# Reshaping an antibody against a Kaistia TNase-like protein

A tryptophan on a short strand stood out in this site, which was otherwise built largely from helices mixing charged and aliphatic side chains. The target was a TNase-like domain-containing protein from Kaistia, and the binder was an antibody Fv.

Target sequence: MAGDDIVMIHGQRLALHGVDLPSADAVCTTSGGRKWPCGRHVREELARAAALDEVVCRPAERETAICRIGGIDIGALLVKEGLARASGDYQALEDRARAAKVGIWE

Starting design: VH: EVKLEESGGGLVQPGGSMKLSCVASGFEIGDARINWVRQSPEKGLEWVAEIKYNYEVSGTHYAESVKGRFTISRDDSKSSVYLQMNNLRPEDTGIYYCTRSDLIPFHYWGQGTLVTVSA VL: DIVLTQSPASLAVSLGQRATISCRASESVEIDGLSEMNWFQQKPGQPPKLLIYSASQLHSGVPARFSGSGSGTDFSLNIHPMEEDDIAMYFCQQAMFSPYTFGGGTKLEIK

All structures were predicted, and every verdict on binding was computed from them rather than measured. Numbering is sequential along each chain, with antibody residues marked heavy or light. Each trial was compared with the reference, the best design up to that point.

## Trial 1

The swaps were heavy Y53R, light L34Y and light M96D. The predicted outcome was a large loss of affinity. The variant could not be placed reliably, leaving only the old contacts as a guide. Heavy Y53 had rested on target H41, light L34 on target A76, L77, K80 and L93, and light M96 on target K80, L93 and R96. A ring and a carboxylate may have fitted poorly around target L93.

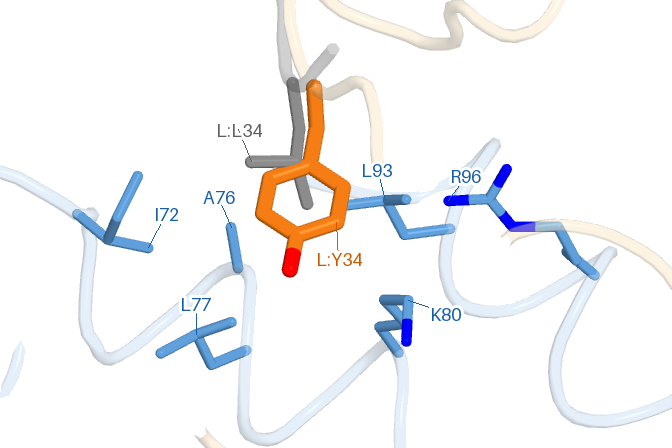
Light L34Y near target A76, L77, K80 and L93, with the old side chain gray, the new one orange and target residues blue. Only one of the repeated predictions is pictured each time, with dashes for its possible hydrogen bonds; some don't hold up in repeat predictions, and the text doesn't count them.

## Trial 2

With heavy E56L, heavy S58L and light Q57R, binding was expected to weaken. Each swap removed a hydrogen bond to the target: to the G103 backbone, to E106 and to the G71 backbone, respectively. The leucines found new packing on target W36 and K101, which apparently did not compensate.

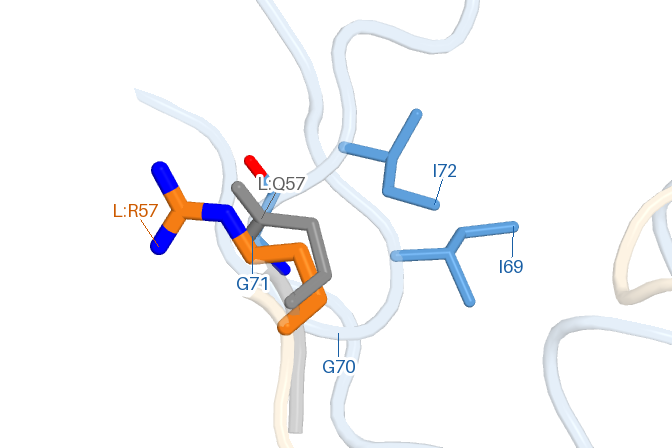
Light Q57R beside target G70, G71 and I72.

## Trial 3

The modelled consequence of heavy D31Y, light D32E and light E36R was roughly preserved binding, and the reference stayed. Light E32 kept the aspartate's hydrogen bonds to the backbone of target Q91, A92 and L93. The charge reversal at light 36 exchanged a salt bridge to target K80 for one to E81. Heavy Y31 removed a negative charge near target E44 but only grazed the surface.

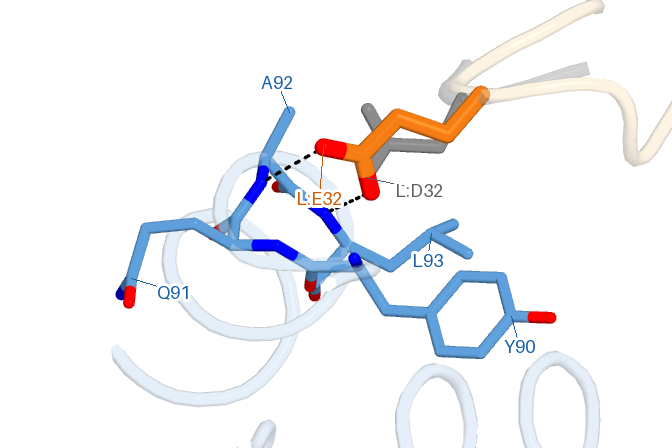
Light D32E with target Y90, Q91, A92 and L93.

## Trial 4

For heavy L103E, heavy H107V and light A95Q, the prediction was a steep loss of affinity. Heavy L103 had nestled among target E45, L46, A49, L77 and L78. The glutamate bridged to target R48, but of those partners it kept only the like-charged E45. Heavy V107 lost target L52, while light Q95 made a backbone hydrogen bond to target K80. Lost hydrophobic packing seemed the likeliest cost.

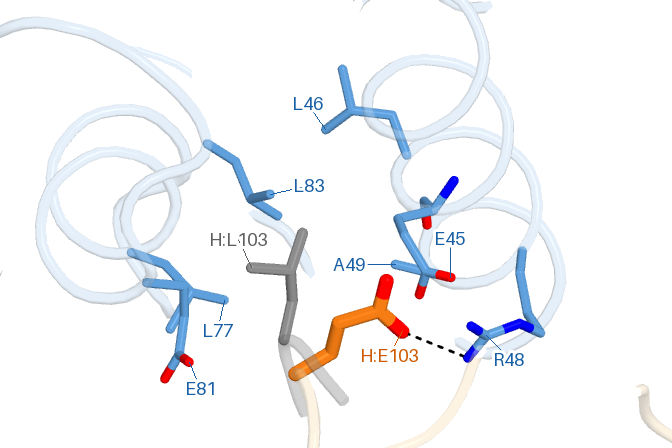
Heavy L103E among target E45, R48, A49 and L77.

## Trial 5

Once heavy R33P, light I31D and light L34F were applied, binding was expected to weaken greatly. No dependable pose emerged. Proline could not reproduce the salt bridge from heavy R33 to target E81, and aspartate put a charge where light I31 had lain against target A92, L93 and R96. Light 34 again carried a ring, so all three swaps were suspects.

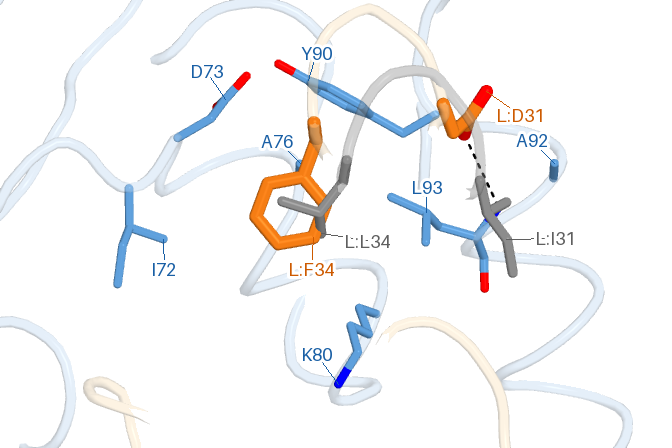
Light L34F and I31D near target A76, K80, A92 and L93.

## Trial 6

Heavy E56Y, light D32Y and light Q57Y resulted in weaker predicted binding. Heavy Y56 kept the hydrogen bond to target G103, but light Y57 lost the one to target G71. Light Y32 bonded to the backbone of target D89 instead of Q91, A92 and L93, a stretch that probably suited a carboxylate better.

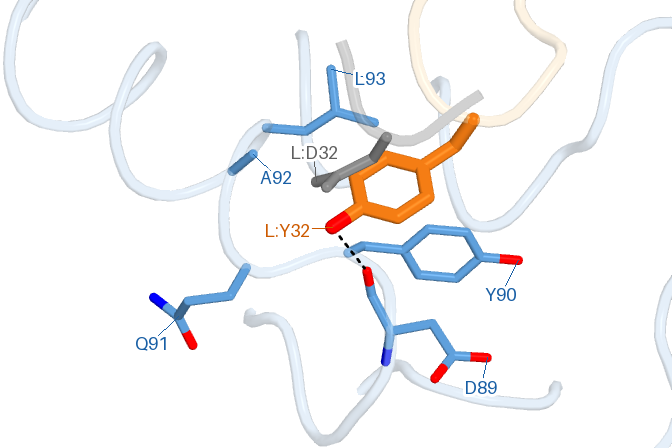
Light D32Y alongside target D89 through L93.

## Trial 7

This trial combined heavy K52N, heavy L103D and light D32F. Predicted affinity fell sharply, and the complex could not be modelled with confidence. Heavy K52 had made only marginal contact, which pointed toward the other swaps. One put a charge on the leucine that faced target L46 and L77, and the other removed the carboxylate beside target Q91 to L93.

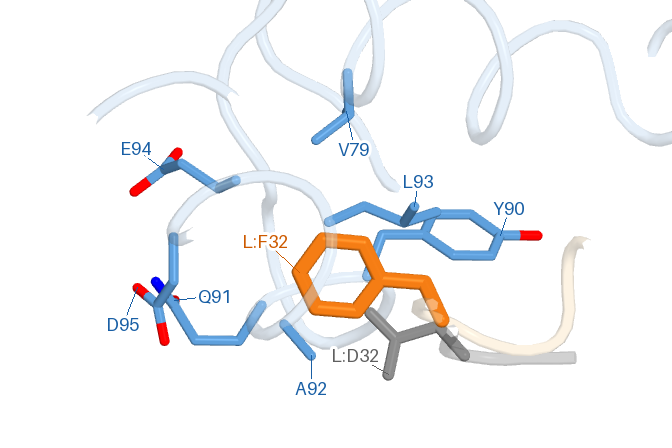
Light D32F, laid onto the reference's pose, near target Y90, Q91, A92 and L93.

## Trial 8

With heavy S58D, light I31Y and light Q57T, binding was expected to strengthen, and this design became the reference. Light Y31 retained the packing on target A92, L93 and R96 and added a hydrogen bond to R96. Light T57 bonded to the backbone of target G70 rather than G71, and light A95 gained a backbone hydrogen bond to target K80. These gains may have outweighed the bonds that heavy 58 lost to target E106.

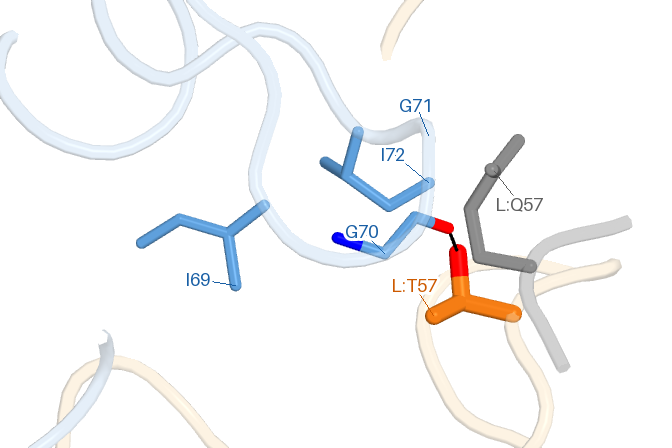
Light Q57T beside target G70, G71 and I72.

## Trial 9

The computed consequence of heavy D102L, heavy L103F and light Y53W was much weaker binding. Heavy F103 kept target A49 and L77 and reached I69, but let go of E45, L46 and E81. Heavy L102 found no stable partner, and light W53 traded a hydrogen bond to target D53 for packing on I72. Hydrophobicity alone did not seem sufficient here.

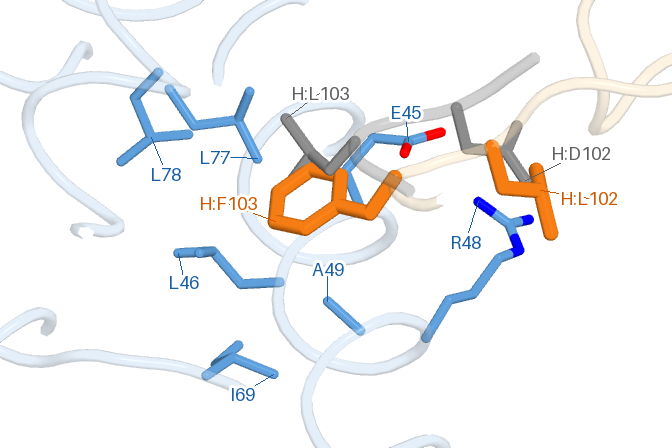
Heavy L103F and D102L with target E45, R48, A49, I69 and L77.

## Trial 10

For heavy I104S, light E36D and light M96E, the predicted outcome was a large loss of affinity. The pose was too uncertain to show why. Serine may have given up the packing of heavy I104 on target L52, and the shorter acid at light 36 may have fallen short of target K80, against which light M96 had also rested.

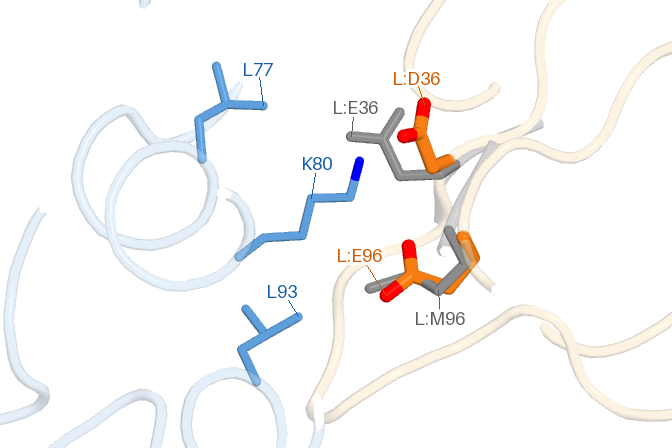
Light M96E and E36D, overlaid on the reference's pose, with target L77, K80 and L93.

## Trial 11

When light D32E, L34F and E36F were applied, binding was expected to weaken severely. Again there was no trustworthy pose. Light D32E had been tolerated in trial 3, so suspicion fell on the phenylalanines. One replaced the leucine lying against target A76, L77 and L93, and the other could form no salt bridge to target K80.

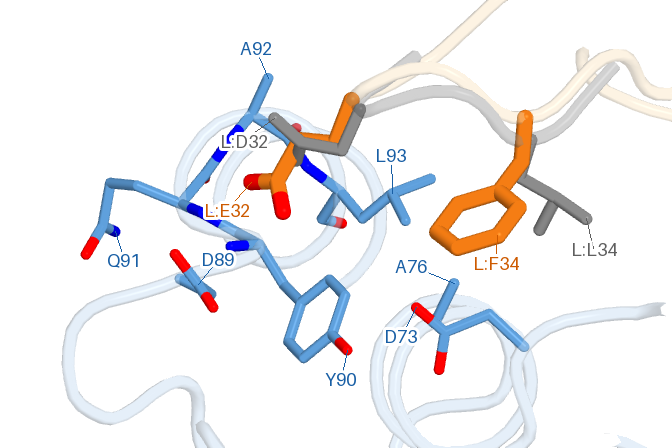
Light L34F and D32E, placed on the reference's pose, near target A76 and Y90 through L93.

## Trial 12

Heavy Y53F, heavy Y55W and light L34I led to far weaker modelled binding. Heavy F53 lost the hydrogen bond to target H41, although heavy W55 added packing there. Light I34 touched target I72 and A76 but no longer L77, K80 or L93. Since even an isomer lost these contacts, leucine's particular shape probably mattered.

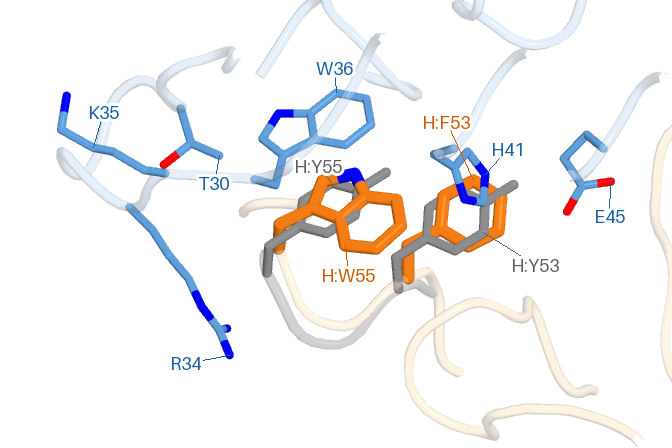
Heavy Y55W and Y53F near target W36, H41 and E45.

## Trial 13

The swaps were heavy D58T, light D32G and light F97W. Predicted affinity dropped steeply. Light G32 lost the hydrogen bonds to target Q91 through L93, plausibly the main cost. Light W97 kept target R96 but lost A97 and A100, while heavy 58 merely brushed target E106 both before and after.

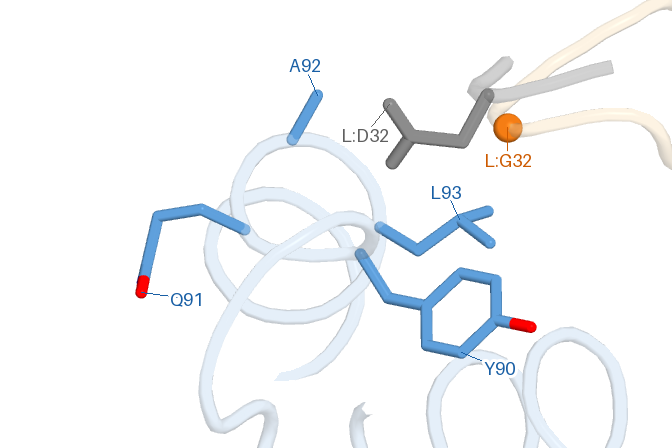
Light D32G beside target Y90, Q91, A92 and L93.

## Trial 14

With heavy E56I, light Y31V and light M96L, binding was expected to tighten, and all three were carried into a new reference. Heavy I56 gave up a hydrogen bond to target G103, but lay against W36 and removed a likely repulsion from E106. Light V31 kept target A92 and L93 while losing R96, and light L96 made a backbone hydrogen bond to target K80. Heavy D102 also gained a salt bridge to target R48, so no single change could take the credit.

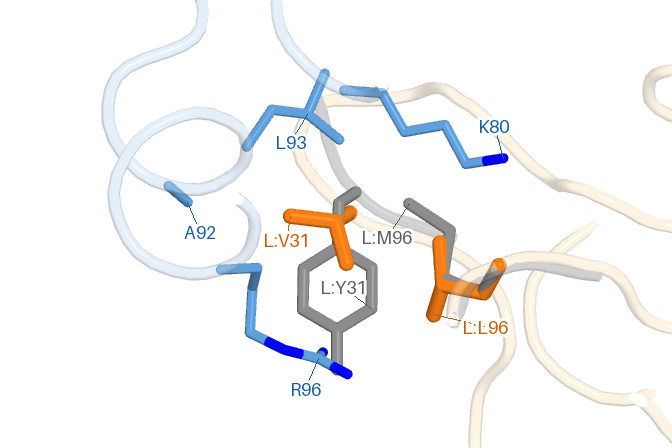
Light Y31V and M96L with target K80, A92, L93 and R96.

## Trial 15

The predicted consequence of heavy Y53E, heavy V57P and light F97Q was stronger binding, making this the reference. Heavy E53 exchanged hydrogen bonds to target H41 and E45 for a salt bridge to R48, despite sitting near the like-charged E45. Heavy P57 extended the packing from target R34 to T30 and W36. Light Q97 replaced broader packing with a hydrogen bond to target R96. Polar partners for the two arginines may have helped.

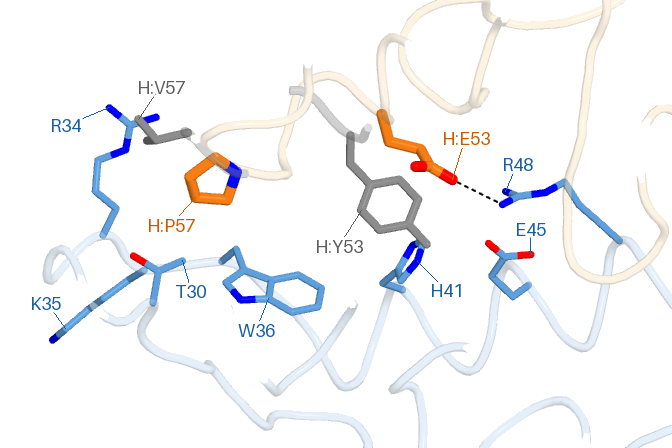
Heavy Y53E and V57P with target T30, R34, W36, H41 and R48.

## What this target wanted

The best design came from trial 15, with a confidently modelled interface and far better predicted binding than the start. It carried heavy Y53E, E56I, V57P and S58D, and light I31V, Q57T, M96L and F97Q.

Final design: VH: EVKLEESGGGLVQPGGSMKLSCVASGFEIGDARINWVRQSPEKGLEWVAEIKENYIPDGTHYAESVKGRFTISRDDSKSSVYLQMNNLRPEDTGIYYCTRSDLIPFHYWGQGTLVTVSA VL: DIVLTQSPASLAVSLGQRATISCRASESVEVDGLSEMNWFQQKPGQPPKLLIYSASTLHSGVPARFSGSGSGTDFSLNIHPMEEDDIAMYFCQQALQSPYTFGGGTKLEIK

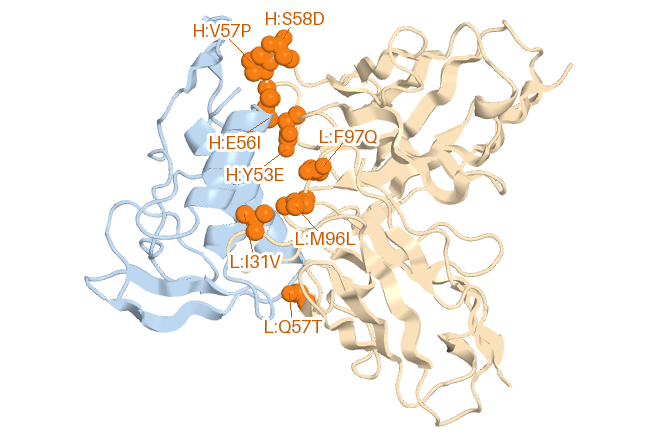
The final complex, with the target pale blue, the binder pale orange and side chains that differ from the start as orange spheres.

Because swaps came in threes, the preferences at single positions remained inferences. The predictions favored keeping three anchors: leucine at heavy 103 against target L46, A49, L77 and L78; leucine at light 34 against target A76, L77 and L93; and a carboxylate at light 32 for the target backbone from Q91 to L93. Heavy R33 and light E36 supplied salt bridges to target E81 and K80, heavy I104 covered target L52, and light Y53 hydrogen-bonded to target D53.

Around that core, they favored nonpolar side chains at heavy 56 and 57 against target W36, acids at heavy 53 and 58 for target R48 and R34, and a hydrogen-bonding partner at light 97 for target R96. They disfavored designs with an acid or a ring at heavy 103, a ring or isoleucine at light 34, an aromatic residue or glycine at light 32, or an acid at light 96.